# Side-chain substitutions in a nanobody against ribonuclease P protein

The target was the ribonuclease P protein component from Gammaproteobacteria.

Target sequence: MPVKQAFSSEVRLLTADDFTQVFQNGCCKAGDNAFLLLARHNQLEQPRLGLVIAKKQLKRAVDRNRVKRIARESFRHQLQALAGVDVVVLCRSGAFGLDKAEIRHHMNRLFDKIVRLNNP

Starting nanobody, numbered sequentially rather than by an antibody scheme: QVQLQESGGGLVQAGGSLRLSCAASGSISSIFLMGWYRQAPGKQRELLASIELEGGTNYADSVKDRFTISRDNAKNTVYLQINSLKPEDTAVYYCNSVRPGDDDRQYEYWGQGTQVTVSS

The predicted pose of the binder on its target:
Amino acid sequence: MPVKQAFSSEVRLLTADDFTQVFQNGCCKAGDNAFLLLARHNQLEQPRLGLVIAKKQLKRAVDRNRVKRIARESFRHQLQALAGVDVVVLCRSGAFGLDKAEIRHHMNRLFDKIVRLNNP
Amino acid sequence: QVQLQESGGGLVQAGGSLRLSCAASGSISSIFLMGWYRQAPGKQRELLASIELEGGTNYADSVKDRFTISRDNAKNTVYLQINSLKPEDTAVYYCNSVRPGDDDRQYEYWGQGTQVTVSS
């Protein structure tokens, strides 16, 4: 039985095609200068998260890992509200230099917006 | 299996301008980030500009006032307008693209490069 609080394969976008479906067949988006969230309805009971935190946007691995960890944390707190939705988080240049609290603020706000757009 | 082809390089006098083009072919539907790099003899390849899926851009400080990146999604082409060229801009200019792979891996593809030579 998978542990729902862990970031297991059941709640991750695993393949390039998974990402492509969100890019091509998205239903909604939320973004600011730091991050962009793209979403699509899936045919699953679970939500899924994909992370696109490119080196071009954040040069240091420690910074990329910090963003990834916080994004997963924010996603995990919204699992029920995001049921049936795939979300891709893209990092933008405005993420450079943000501390943990700032990243969390951006991420929580953007996930909340995706939830509202999918549950009007 | 993305192929990138740069064009538009050449010899130009200082103060001049060039427009570089990068045409992408192959499986391009999942490309989320494209960029331009340059490499002068004896130097490391440096990132100049990038453009993401929804049009957000980023520039290296050294070129932000002179270079402009743009994209034409219908033609799967990214452009770099390079103005007010200096002899120090002489380099091979490379196009780069990033697509998601399995899990949160990212694959980079590079063109063969186009030479820009700026005469004094």

All structures and binding changes reported here were predicted by computation, and none was observed experimentally.

## The binder loops and the target's helices

The first design combined N58D in CDR2 with P100A in CDR3, and its predicted interface was far more stable than the starting one. D58 stayed against the target's S93 and added a hydrogen bond to it, while A100 retained proline's packing on target F19 and F23. Nearby, binder D102 gained contacts with target T15 and the A16 backbone, perhaps because removing proline relaxed the loop. Neither substitution could be credited alone, and both entered the parent sequence.

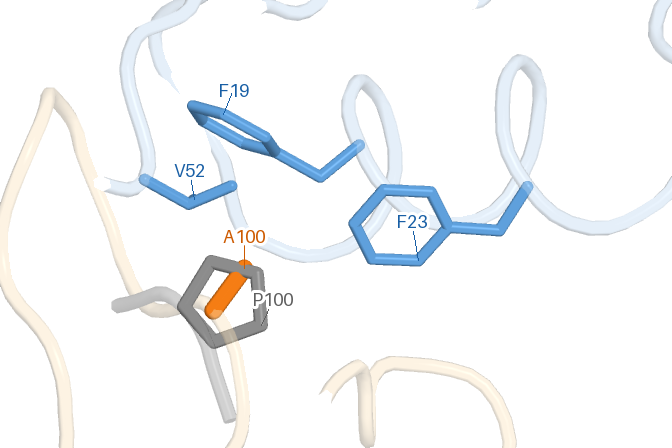
P100A beside target F19, F23 and V52, with the old side chain gray, the new one orange and target residues blue. In every panel, a dashed line is a polar contact in that particular model; a bond that most other predictions lack is treated as absent in the text.

The expected effect of S29N, L53Y and D103W on affinity was strongly detrimental. In CDR1, N29 traded a backbone hydrogen bond to target Q24 for packing on T20, and in CDR2, Y53 added a bond to the target's F23 backbone. W103 in CDR3 spread across target F7, R12, L51 and R72, while binder D58 lost S93. The additional contacts may have come at the price of a distorted fit.

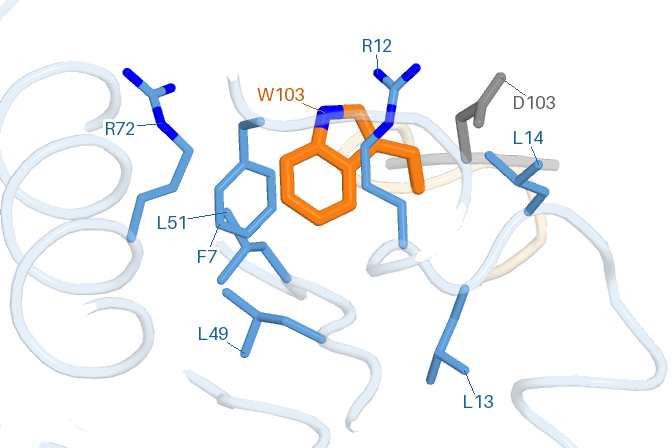
D103W among target F7, R12, L13, L14, L49, L51 and R72.

After I31F, D58F and G101N, predicted affinity was far lower, and the complex could not be modelled reliably. Binder I31 and G101 had only grazed the target, near F23 and A16 respectively, and phenylalanine could not reproduce the side-chain hydrogen bond from D58 to target S93. The responsible substitution remained unidentified.

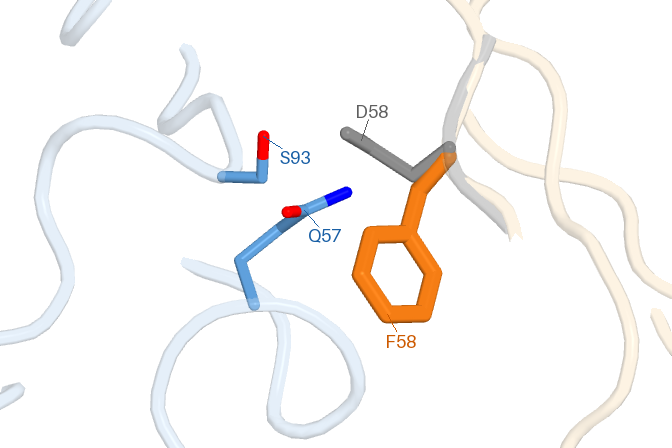
D58F near target Q57 and S93, overlaid on the parent's pose.

The next design carried G35W, D102L and D104W. Relative to the parent sequence, its computed affinity was greatly lowered, with no dependable binding geometry. Binder D104 had formed salt bridges with target K68 and R72, which tryptophan cannot make, and leucine removed the carboxylate that had lain near target A16. W35 may also have crowded target K56, previously beside a glycine.

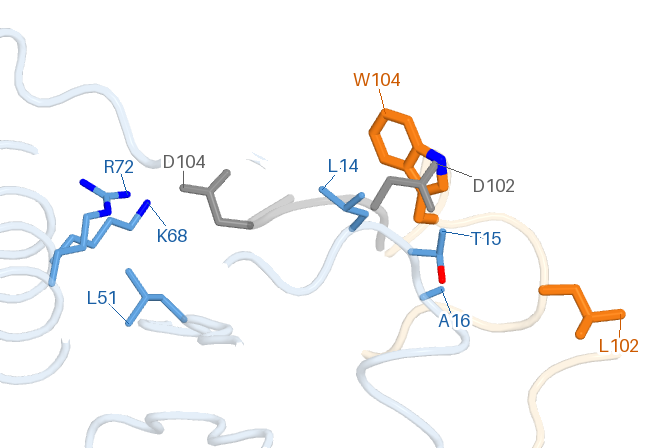
D104W and D102L near target L14, T15, A16, L51, K68 and R72, overlaid on the parent's pose.

## The target segment from V52 to Q57

The variant with S29G, E52D and Q106Y was predicted to bind more favorably than the parent sequence. G29 preserved the backbone bond to target Q24, and the shorter D52 still paired with target R92. In CDR3, Y106 extended glutamine's packing on target V52 to A54 and bonded to the backbone of K55 instead of I53. Binder Y37 and V98 also gained contacts with target K56. Broader coverage of this segment plausibly helped, and all three substitutions were carried forward.

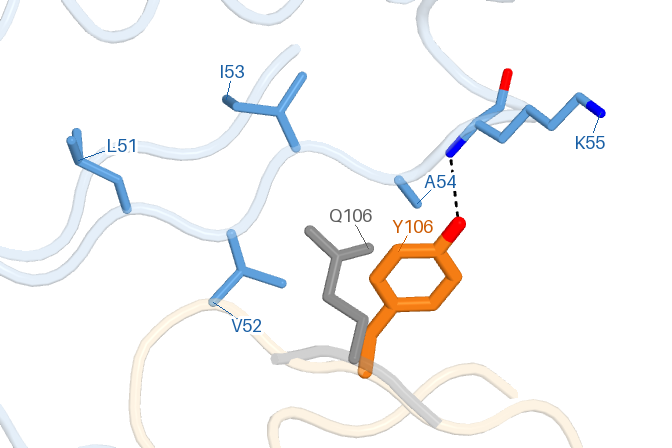
Q106Y alongside target L51, V52, I53, A54 and K55.

The binder bearing D52K, L53G and Y106F was predicted to engage the target far less tightly than the parent sequence, and its placement was uncertain. K52 put a positive charge where aspartate had paired with target R92, making repulsion likely. G53 removed the side chain that had rested on target F23 and L38, and F106 lacked tyrosine's hydroxyl.

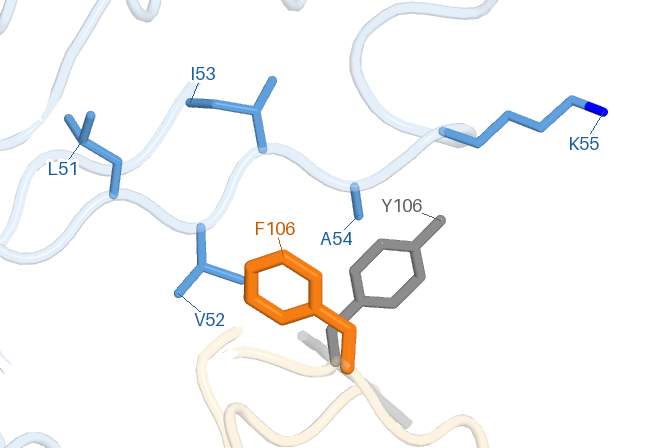
Y106F alongside target L51, V52, I53, A54 and K55, overlaid on the parent's pose.

With L33K, G101S and Y106F, the modelled interface was much less stable, and no convincing arrangement emerged. Binder L33, in CDR1, had lain against target K56 and Q57, so lysine there probably brought like charges together. S101 may have restricted the loop near target A16. Although Y106F had now appeared in two weakened designs, both included a possible charge conflict that could account for the loss.

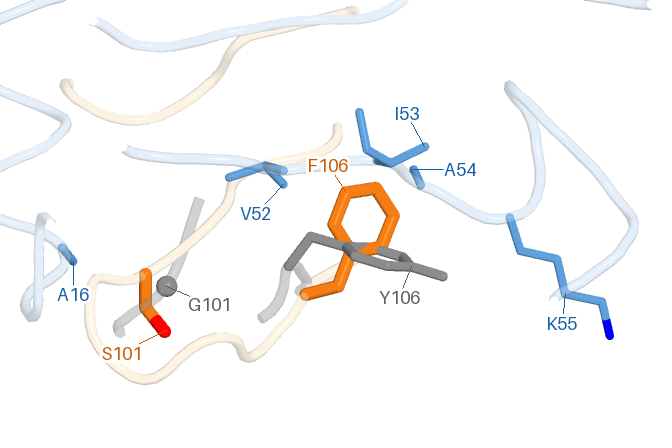
Y106F and G101S near target A16 and V52 to K55, overlaid on the parent's pose.

The predicted effect of L33V, N96D and E108Y was severely detrimental, leaving the complex without a reliable structure. All three original residues had met target K56: L33 by packing, N96 by a hydrogen bond and E108 by a salt bridge. Aspartate at binder position 96 might have suited a lysine, but apparently could not offset a shorter side chain at 33 and the lost charge at 108.

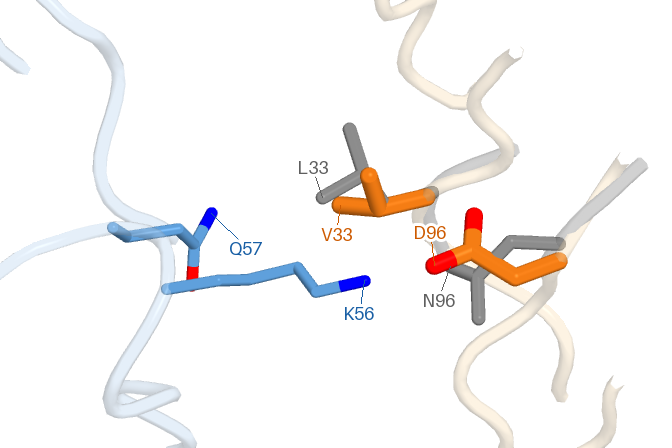
L33V and N96D near target K56 and Q57, overlaid on the parent's pose.

## The target segment from R12 to T20

After D102G alone, computed affinity was higher. The CDR3 aspartate had packed on target T15 and bonded to the A16 backbone, whereas glycine only brushed this region. Neighboring binder D103 moved its backbone bond from target L14 to L13 and packed on L14. In CDR1, S30 gained a backbone bond to target T20 as G29 lost its bond to Q24. Glycine probably allowed the loop to settle more comfortably, and it joined the parent sequence.

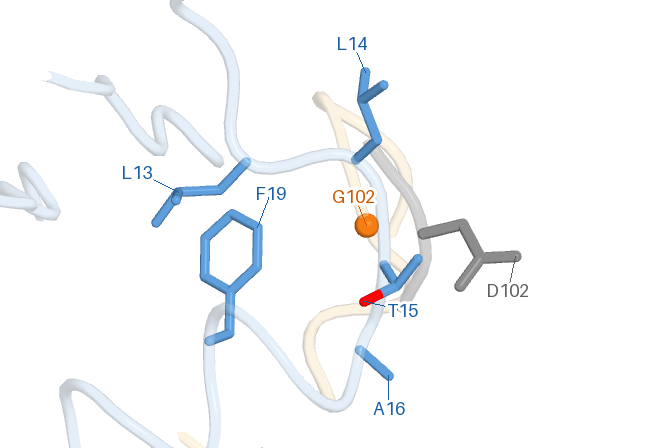
D102G beside target L13, L14, T15, A16 and F19.

The following design introduced S30H in CDR1, which lowered the expected affinity relative to the parent sequence. Histidine packed on target A16 and T20 and still hydrogen-bonded to T20. However, binder V98 and E108 lost target K56, and Y106 lost target I53, suggesting that the larger side chain shifted the binder at a cost elsewhere.

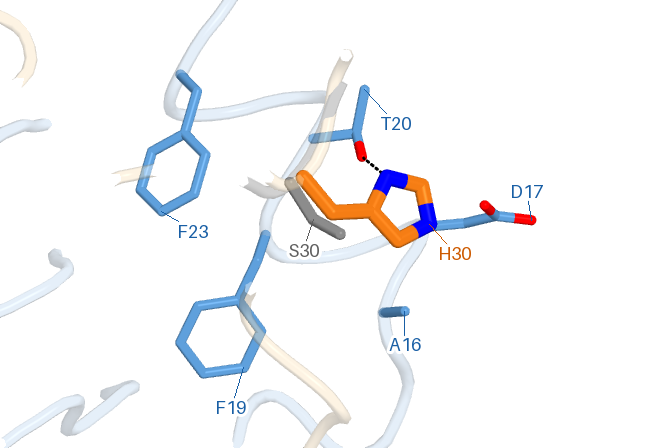
S30H beside target A16, D17, F19, T20 and F23.

In simulations, the A100Y variant was predicted to bind far less favorably than the parent sequence and adopted no trustworthy pose. The CDR3 alanine had sat directly against target F19. Since alanine and proline both fitted there, the likely explanation was insufficient room for an aromatic ring.

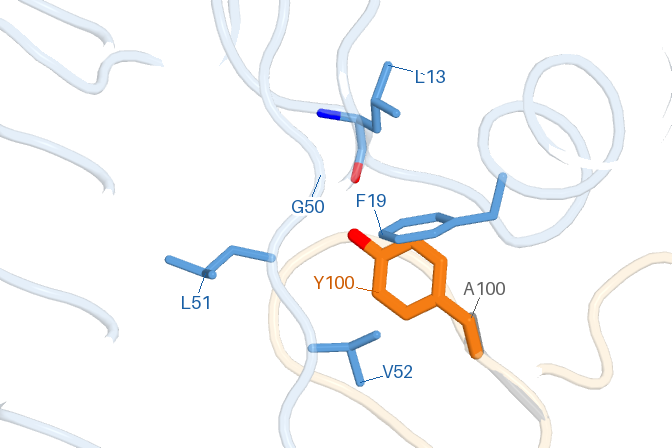
A100Y near target L13, F19, G50, L51 and V52, overlaid on the parent's pose.

The binder bearing D103S was expected to engage the target about as tightly as the parent sequence, which was retained. Serine gave up the salt bridge to target R12 and the packing on L14, but its backbone bonded to both L13 and L14. Main-chain pairing thus appeared able to compensate for the missing charge.

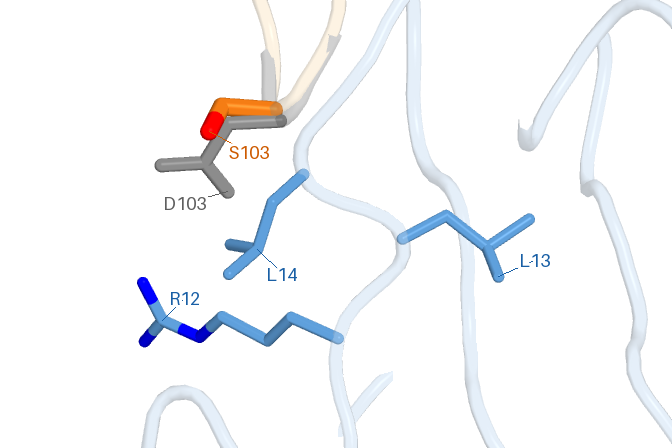
D103S beside target R12, L13 and L14.

## The target's strands and adjoining loops

Following E54G, D58F and Y106I, the predicted interface was about as stable as before, and the parent sequence stood. In CDR2, G54 surrendered the salt bridge to target K29 and the packing on L36 and L38, while F58 remained against S93. I106 packed only on target V52. New packing by binder F32, L47 and L53 may have compensated. The result also suggested that D58F alone did not explain the earlier loss with I31F and G101N.

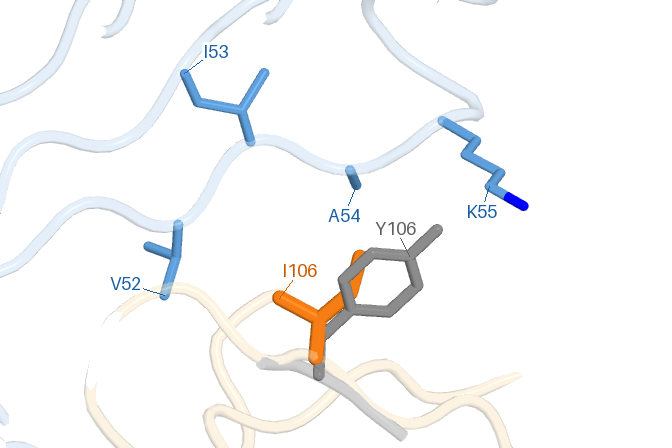
Y106I alongside target V52, I53, A54 and K55.

The computed effect of F32L with G101W was detrimental. In CDR1, leucine touched the same target residues as phenylalanine, F23, V52 and L90, but may have filled that hydrophobic patch less fully. W101 made a backbone bond to target A16, and CDR3 rearranged, with D103 gaining bonds to target L51 and R72 but losing its packing on L14. Either substitution could have been responsible.

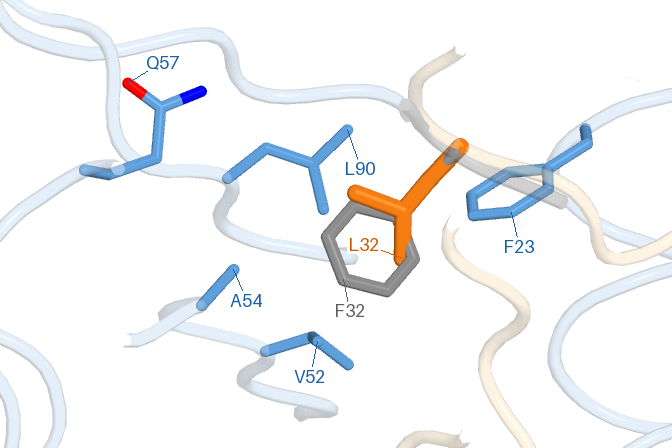
F32L among target F23, V52, A54, Q57 and L90.

After E54V, A100P and Y106Q, modelled affinity was much lower. V54 kept target L36 but lost L38 and the K29 salt bridge. The two reversions restored earlier contacts, P100 with target F23 and Q106 with the I53 backbone, but tyrosine's packing disappeared, as did the bond from binder Y37 to target K56. Because the salt bridge had been dispensable in the E54G design, the reversions were plausible contributors, although valine was not excluded.

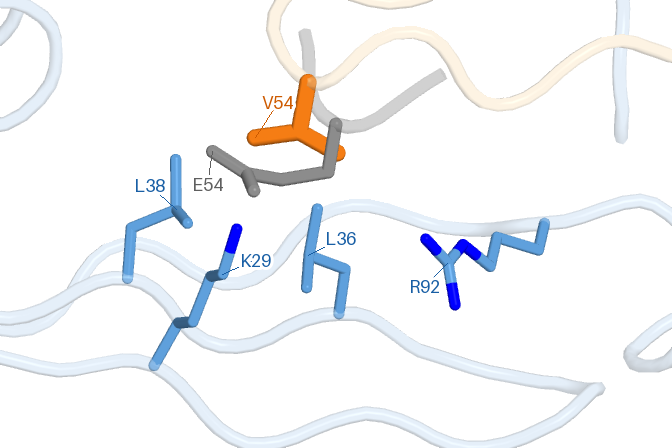
E54V beside target K29, L36, L38 and R92.

Another design carried Y106M alone, and its predicted affinity was essentially neither raised nor lowered. Methionine preserved the packing on target V52, I53 and A54 without the hydrogen bond to the K55 backbone. Nonpolar coverage therefore seemed more important here than that bond, and the parent sequence kept its tyrosine.

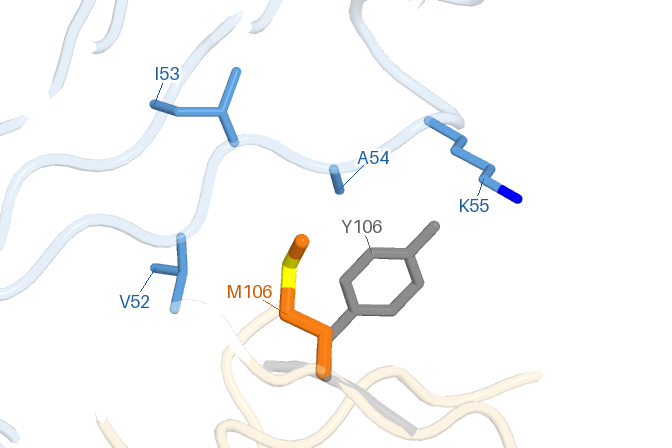
Y106M alongside target V52, I53, A54 and K55.

## What the target asks of a binder

The best design carried S29G, E52D, N58D, P100A, D102G and Q106Y. Its interface was modelled with confidence, and it was predicted to bind far better than the starting nanobody.

Final sequence: QVQLQESGGGLVQAGGSLRLSCAASGSIGSIFLMGWYRQAPGKQRELLASIDLEGGTDYADSVKDRFTISRDNAKNTVYLQINSLKPEDTAVYYCNSVRAGGDDRYYEYWGQGTQVTVSS

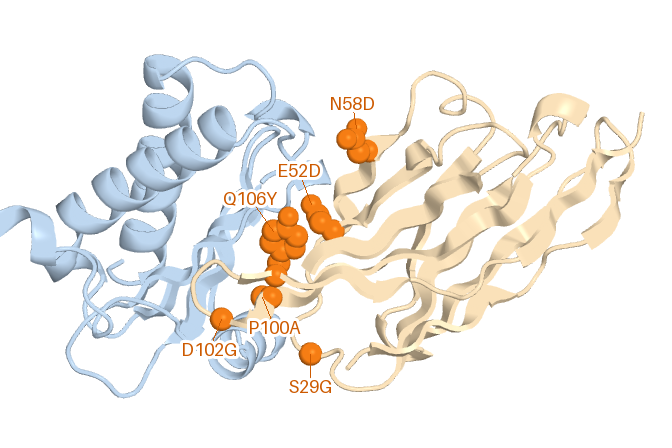
The final complex, with the target pale blue, the binder pale orange and side chains that differ from the start as orange spheres.

The predictions favored nonpolar coverage of the target's hydrophobic surface: binder F32 on F23, V52 and L90, binder L53 on F23, and tyrosine or methionine at binder position 106 along V52 to A54. Beside the target's R12 to T20 segment they favored small residues, namely serine at binder position 30, alanine at 100, glycine at 102, and aspartate or serine at 103.

The favored designs also complemented the target's positive charges. Binder D52 paired with R92 and D104 with K68, while L33, Y37, N96, V98 and E108 surrounded K56, although these roles were never tested singly. The salt bridges from binder positions 54 and 103 appeared more dispensable.

The predictions argued most directly against bulky side chains at binder positions 30 and 100 and, from combined substitutions only, against lysine facing target K56 or R92 and tryptophan at binder positions 101, 103 or 104. Additional local contacts were not favored when they came with a disturbed fit elsewhere.